The target is a YlxP-like protein from Anaerolineaceae.

Target sequence: MPVGLLSLQIHLADCHSLKEKRARIQPILHRLHREFNVSTSELDYNDIWKDALLGIACVSNDSIFIRQVFQEIQHFFQRAWPDVEIVDERIEIL

Starting binder, an 84-residue miniprotein: MKKYKFKKSSSVERPEYFAFAVLLALYGKPYADAAMKVIRKNPEADANSFVEFLKENLSPEEYEALVKFLEKKGVIEPDEEESQ

The two are predicted to dock like this:
């Protein structure tokens, strides 16, 4: 059974508190979950105001489907949140 | 008790995050977050605290299946030289 992880390392240049970071991050995670039916969470940098590592998990019997979903998410993210800098992106499907 | 370590490879550069992704997809966010706290308390790439967390929180059948799955996917491997 293929399992995919899309990791998005992002930078929030104008973020000045953990409360503000969560107010920025939670809607992103919820919208990705809702729009693509994937599982989402913050993986790292939880105590850092300006940085987050977002994890997007998907399980399917079809690894091609997982890659297509992740590529759609990457495109959607850049269009929906153009003010959020993506520092690094990784797709891992096993 | 059999010991494990996280296995880094060209396919899985951050095996601890991939293990988290598996738990997130299969068991949901509260369980995956609890597992990640266990992983982060261990600054080394050793997987023993994570594996013990799984053993304590899953049925024996679920535990064996998940550990076998992670081992098969190359996310964890036996640490046979660390048998203490």
């Amino acid at each position: 059974m293929p399992v995919g992880l899309l990791s998005l390392q992002i930078h929030l240049a104008d973020c000045h508190s953990l409360k503000e970071k969560r107010a920025r991050i939670q809607p992103i995670l919820h919208r990705l979950h809702r729009e693509f039916n994937v599982s989402t969470s913050e993986l790292d940098y939880n105590d850092i105001w300006k940085d987050a590592l977002l994890g997007i998990a998907c399980v399917s019997n079809d690894s091609i489907f997982i890659r297509q979903v992740f590529q759609e998410i990457q495109h959607f993210f850049q269009r929906a949140w153009p003010d959020v800098e993506i520092v690094d992106e990784r797709i891992e499907i096993l | 008790m059999k010991k494990y370590k996280f296995k880094k490879s060209s396919s899985v550069e951050r095996p601890e995050y991939f293990a988290f992704a598996v738990l997130l997809a299969l068991y949901g966010k509260p369980y995956a977050d609890a597992a990640m706290k266990v992983i982060r308390k261990n600054p080394e790439a050793d997987a023993n605290s994570f594996v013990e967390f799984l053993k304590e929180n899953l049925s024996p059948e679920e535990y064996e299946a998940l550990v076998k799955f992670l081992e098969k996917k190359g996310v964890i491997e036996p640490d046979e030289e660390e048998s203490q």

Every structure and binding outcome described here was predicted by computer, not measured.

## Round 1: Lys73Glu

The binder's Lys73, in helix 4, lay against the target's last residue, Leu94, and hydrogen-bonded to its backbone. For Lys73Glu, we'd expect weaker binding than for the starting design, which remained the baseline. The variant could not be placed reliably on the target. Glutamate may have been repelled by the negatively charged end of the target chain.

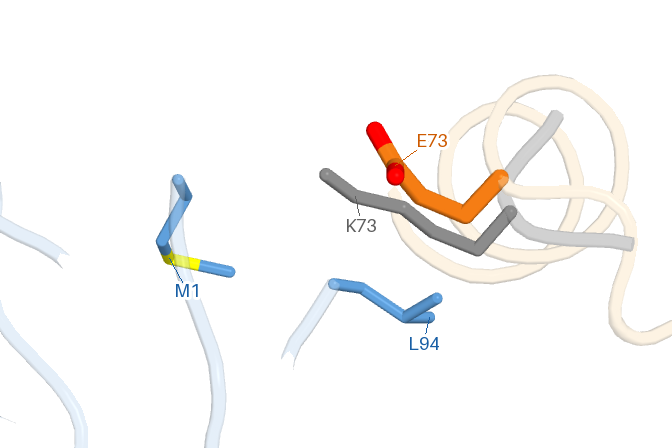
Lys73Glu near target Met1 and Leu94, with the old side chain gray, the new one orange and target residues blue. Throughout, dashed lines are the polar contacts of just the one model drawn; the text follows the consensus of the predictions, so the two can differ.

## Round 2: Glu13Ala

Glu13, in a binder loop, formed a salt bridge with target Arg90 and a backbone hydrogen bond with Glu92. Glu13Ala was predicted to be neutral for binding and was not adopted. Alanine kept only the backbone bond, suggesting that the salt bridge added little.

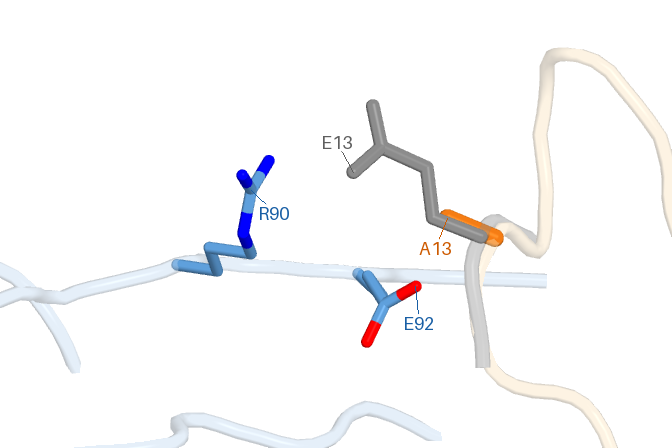
Glu13Ala with target Arg90 and Glu92.

## Round 3: Phe18Met

Phe18, in binder helix 1, rested on the target's Val3, Leu5, Glu92 and Leu94. Under Phe18Met, predicted affinity rose, and this became the baseline.

Methionine kept those contacts except Val3. Elsewhere, binder Arg14 gained a salt bridge to Glu92, Leu24 reached Ala57 and Val75 met Leu94, while Val12 left Leu94 and both Glu13 and Lys73 lost hydrogen bonds. A flexible chain may fit this largely hydrophobic patch better than a rigid ring.

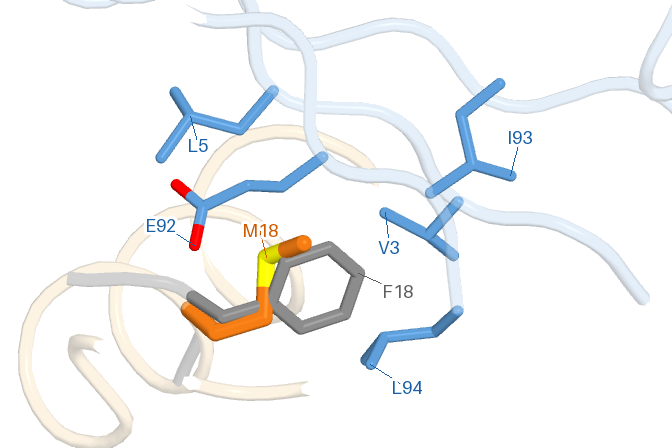
Phe18Met with target Val3, Leu5, Glu92, Ile93 and Leu94.

## Round 4: Tyr17Trp/Ala21Val

In binder helix 1, Tyr17 touched the target's Leu43, Asp44 and Leu53, hydrogen-bonding to Asp44, while Ala21 sat on Leu5. With Tyr17Trp/Ala21Val, the binder was expected to bind much less tightly, and the pair was dropped. No trustworthy complex emerged. Both replacements add bulk and tryptophan lacks tyrosine's hydroxyl, so either could have been responsible.

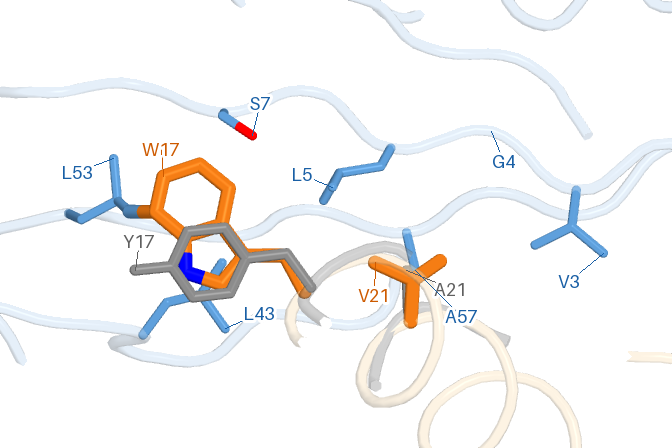
Tyr17Trp/Ala21Val with target residues including Leu5, Leu43, Leu53 and Ala57.

## Round 5: Leu66Ile/Lys72Glu

Neither Leu66 nor Lys72, both in binder helix 4, had lasting contact with the target. The Leu66Ile/Lys72Glu variant was predicted to bind more favorably than the baseline, and both changes were carried forward. The new residues also stayed off the target, and binder Tyr17 lost touch with Leu43. These contacts explain neither the gain nor which change produced it.

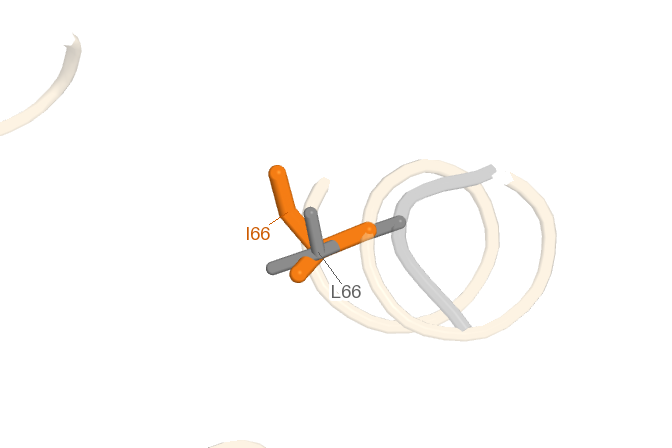
Leu66Ile, with no target residue near enough to show.

## Round 6: Arg14Phe/Asp33Asn

The binder's loop residue Arg14 hydrogen-bonded to target Ser7 and paired with Glu92, while lying near the like-charged Arg90. Asp33, in helix 2, hydrogen-bonded to Ser41. In predicted binding, Arg14Phe/Asp33Asn was a large step backward and was discarded.

Asparagine preserved the Ser41 bond, whereas phenylalanine merely leaned on Arg90. That cast suspicion on position 14, though this round could not separate the changes.

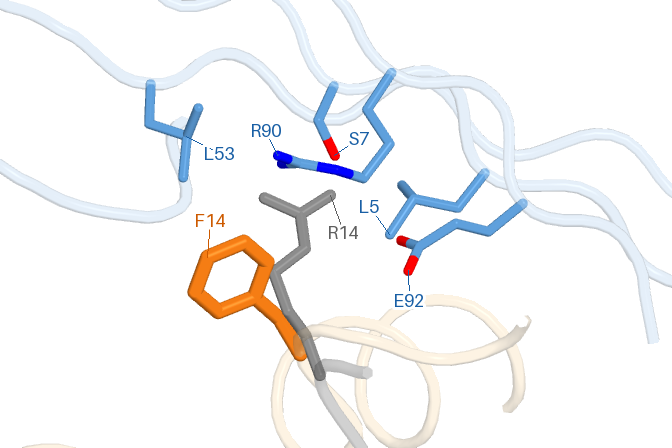
Arg14Phe with target residues including Ser7, Arg90 and Glu92.

## Round 7: Lys73Tyr

Binder Lys73 still lay against target Leu94. For Lys73Tyr, we'd expect weaker binding, so lysine stayed. Tyrosine touched Leu94 too, while binder Tyr17 shifted its packing from Asp44 to Leu43. Both glutamate and tyrosine removed a positive charge, which may matter beside the end of the target chain.

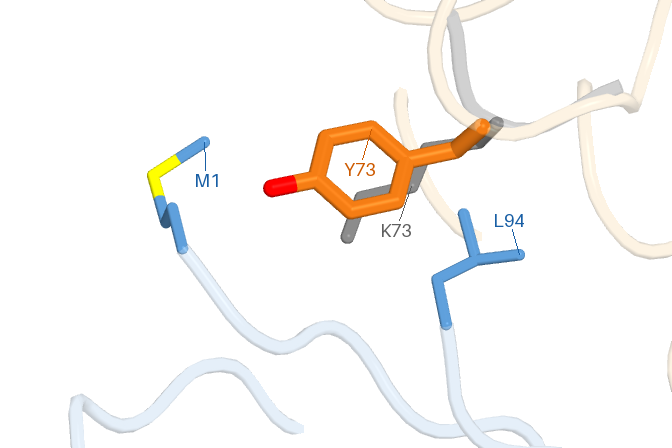
Lys73Tyr with target Met1 and Leu94.

## Round 8: Ser9Thr

Ser9, in a binder loop, made no consistent target contact. Ser9Thr was predicted to be detrimental to binding and was left behind. Threonine made no steady contact either, but binder Arg14 lost its bonds to Ser7 and Glu92, even as Glu13 regained its backbone bond. The branched side chain may have reshaped the loop.

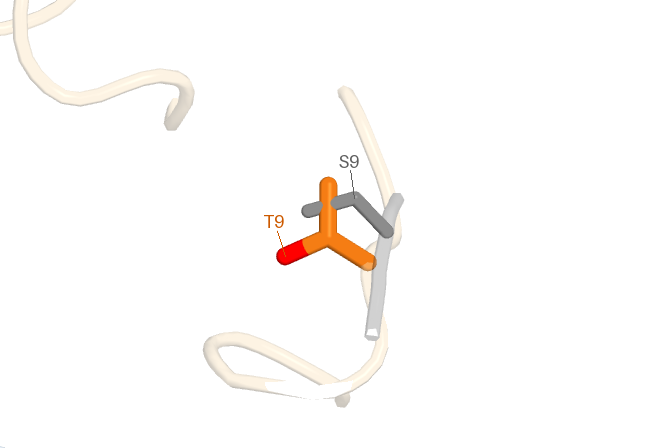
Ser9Thr, with no target residue within drawing range.

## Round 9: Arg14Phe

This round replaced binder Arg14, the partner of target Ser7 and Glu92, on its own. Under Arg14Phe, computed affinity fell sharply, and the baseline stood. Phenylalanine only grazed Glu92. Asp33Asn was evidently not needed for a loss like that of round 6, and an aromatic ring seems poorly suited to these polar, charged surroundings.

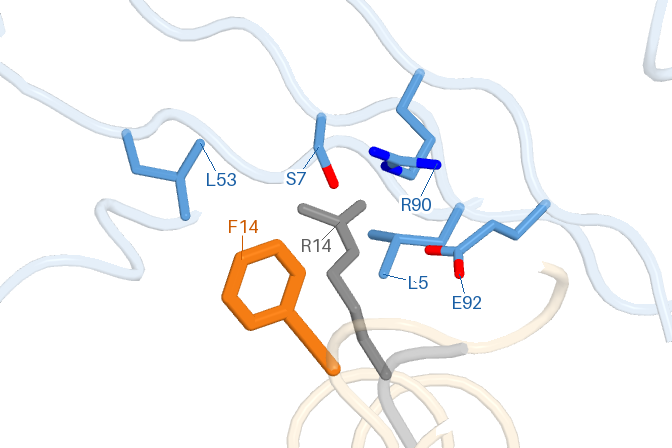
Arg14Phe with target Leu5, Ser7, Leu53, Arg90 and Glu92.

## Round 10: Glu62Thr

Glu62, in binder helix 4, had no stable contact with the target. With Glu62Thr, the binder was expected to bind less tightly, and the change was not kept. Threonine also stayed clear, and binder Tyr17 regained Leu43, which does not explain the loss. Threonine's lower helix propensity is one possible cause.

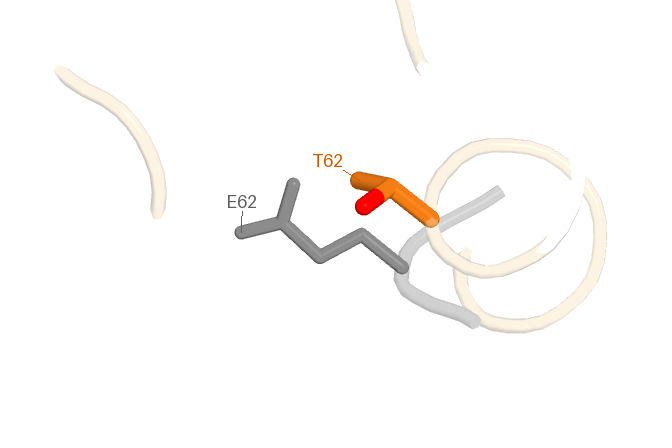
Glu62Thr, with no target residue close enough to appear.

## Round 11: Ala21Gly

Binder Ala21 pointed its methyl group at target Leu5. In the modelled complex, the Ala21Gly variant was predicted to bind far more favorably, and it became the baseline.

Glycine only brushed Leu5 and Ala57. Binder Met36 reached Leu43 and Glu13 recovered its backbone bond to Glu92, while Phe20 left Ser41 and Leu43 and Arg14 lost its salt bridge. Glycine usually destabilizes helices, but here removing the methyl may have let helix 1 settle better against the target's strands. The valine-containing pair in round 4 fits that reading without proving it.

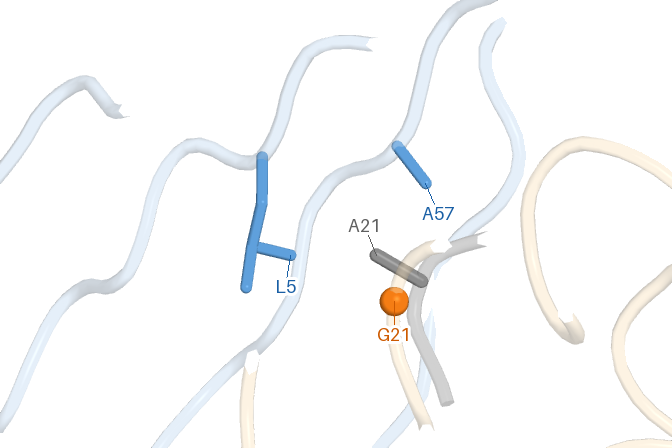
Ala21Gly with target Leu5 and Ala57.

## Round 12: Ala25Trp

One helical turn along, binder Ala25 rested on target Ala57. For binding, Ala25Trp was a major predicted setback and was rejected. The variant had no dependable position on the target. Where two alanines meet, there is probably no room for tryptophan's double ring.

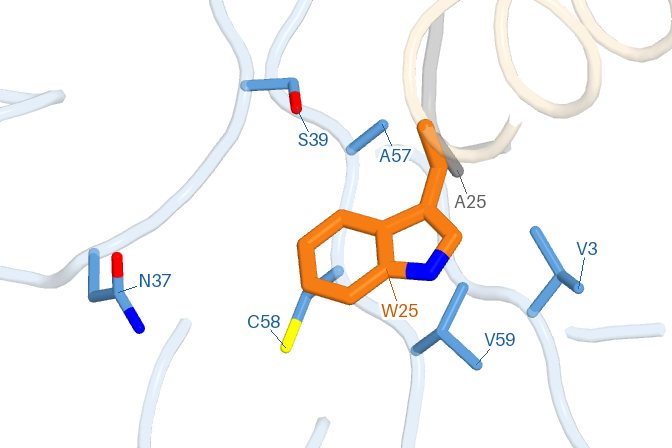
Ala25Trp with target residues including Val3, Ser39, Ala57 and Val59.

## Round 13: Ser11Lys

Ser11, in a binder loop, made only glancing contact with target Glu92. For Ser11Lys, we'd expect stronger binding, and it joined the baseline. Lysine lay against Leu94. Its long hydrocarbon stem probably helped cover the leucine, and its charge may suit the nearby chain end, although no new salt bridge appeared.

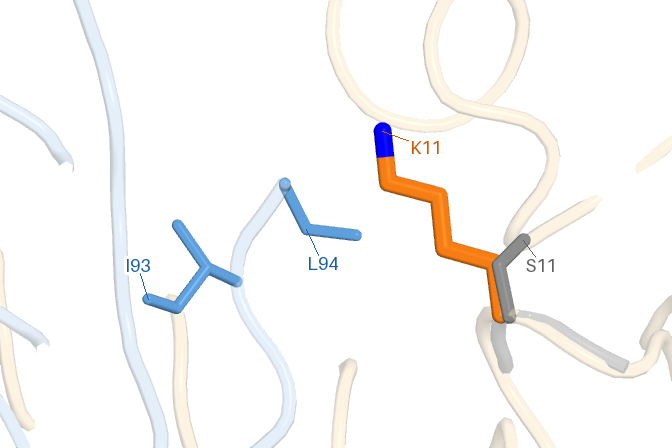
Ser11Lys with target Ile93 and Leu94.

## Round 14: Arg14Trp

By now, binder Arg14 lay against target Arg90 despite their like charges. Arg14Trp was predicted to be very detrimental to binding, so arginine stayed. Tryptophan also rested on Arg90, leaving no obvious explanation in the contacts. With the Glu92 salt bridge already gone, its loss cannot account for every aromatic result here. The site may simply prefer a flexible, polar side chain.

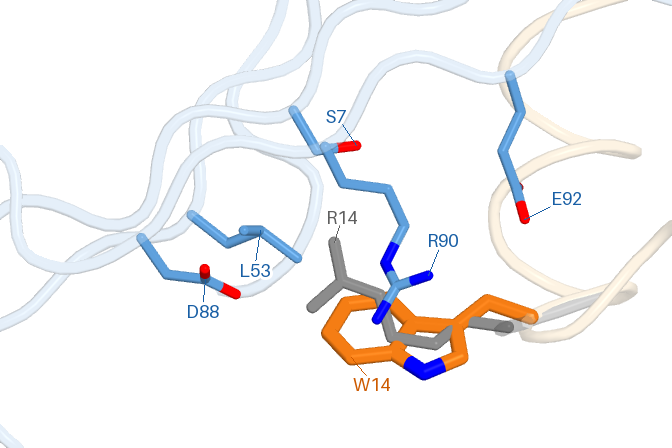
Arg14Trp with target residues including Ser7, Asp88, Arg90 and Glu92.

## Round 15: Lys29Phe

Lys29, in binder helix 2, lightly touched the target's Thr40 and Ser41. Under Lys29Phe, predicted affinity dropped steeply, and the change was set aside. Phenylalanine found no steady contact, and binder Asp33 lost its hydrogen bond to Ser41, although Arg40 gained one to Asn46. Lysine may have helped hold Asp33 in place at this polar patch.

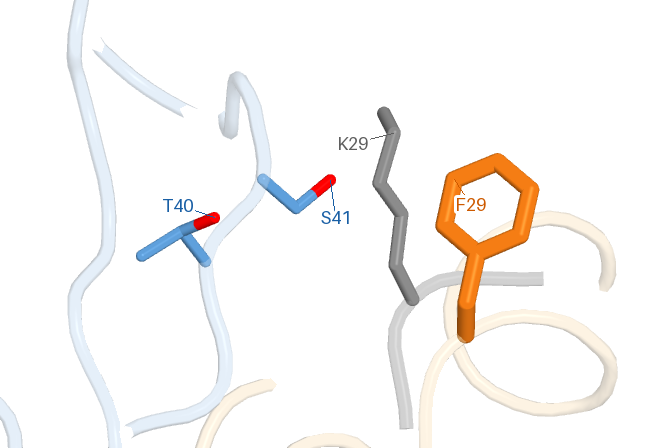
Lys29Phe with target Thr40 and Ser41.

## Round 16: Leu26Glu

Leu26, in binder helix 1, just reached target Val59. With Leu26Glu, the binder was expected to bind far less tightly, and leucine was retained. Glutamate skimmed Val3 and Val59, and binder Glu13 lost its backbone bond to Glu92. Placing a charge beside these valines was probably costly, and leucine may also support the binder's own fold.

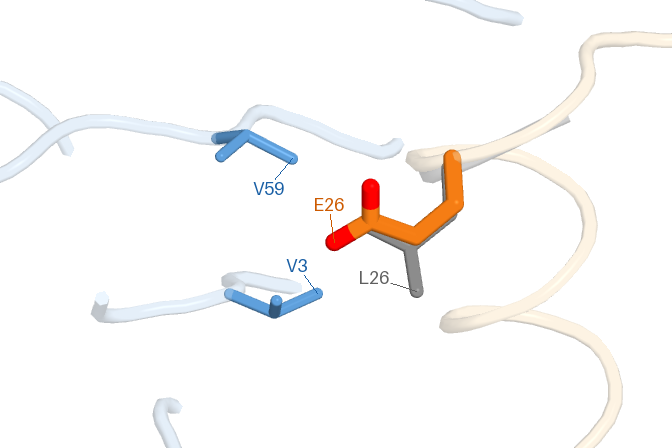
Leu26Glu with target Val3 and Val59.

## What the predictions favor

The best design was the round 13 baseline, Ser11Lys/Phe18Met/Ala21Gly/Leu66Ile/Lys72Glu, with a confidently modelled interface and far better predicted binding than the start.

Final sequence: MKKYKFKKSSKVERPEYMAFGVLLALYGKPYADAAMKVIRKNPEADANSFVEFLKENLSPEEYEAIVKFLEEKGVIEPDEEESQ

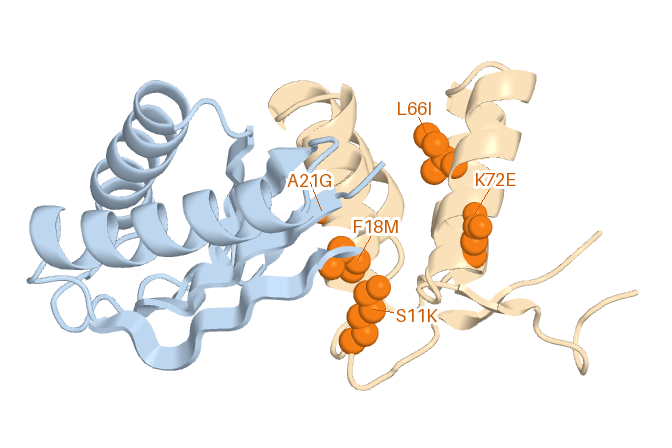
The final complex, with the target pale blue, the binder pale orange and side chains that differ from the start as orange spheres.

Against this target, the predictions favor a helix lying close to the strands, with small binder residues facing target Leu5 and Ala57: glycine at 21 and alanine at 25. Around them, flexible Met18 covers Leu5, Glu92 and Leu94, while Leu24 spans Ser39 through Ser41 and Ala57. Target Leu94 is surrounded by the binder's hydrophobic Phe69 and Val75 and its lysines at 11 and 73.

Hydrogen bonds complete the modelled interface, joining binder Tyr17 to Asp44, Asp33 to Ser41 and Arg40 to the Leu43 backbone. Arginine is favored at binder position 14 and lysine at 29, whereas Glu13's salt bridge appears dispensable.

The predictions argue against bulk at binder position 25, aromatic rings at 14, 29 and 73, and negative charge at 26 and 73. Even positions off the interface, such as 9 and 62, deserve care, since modest changes there weakened predicted binding.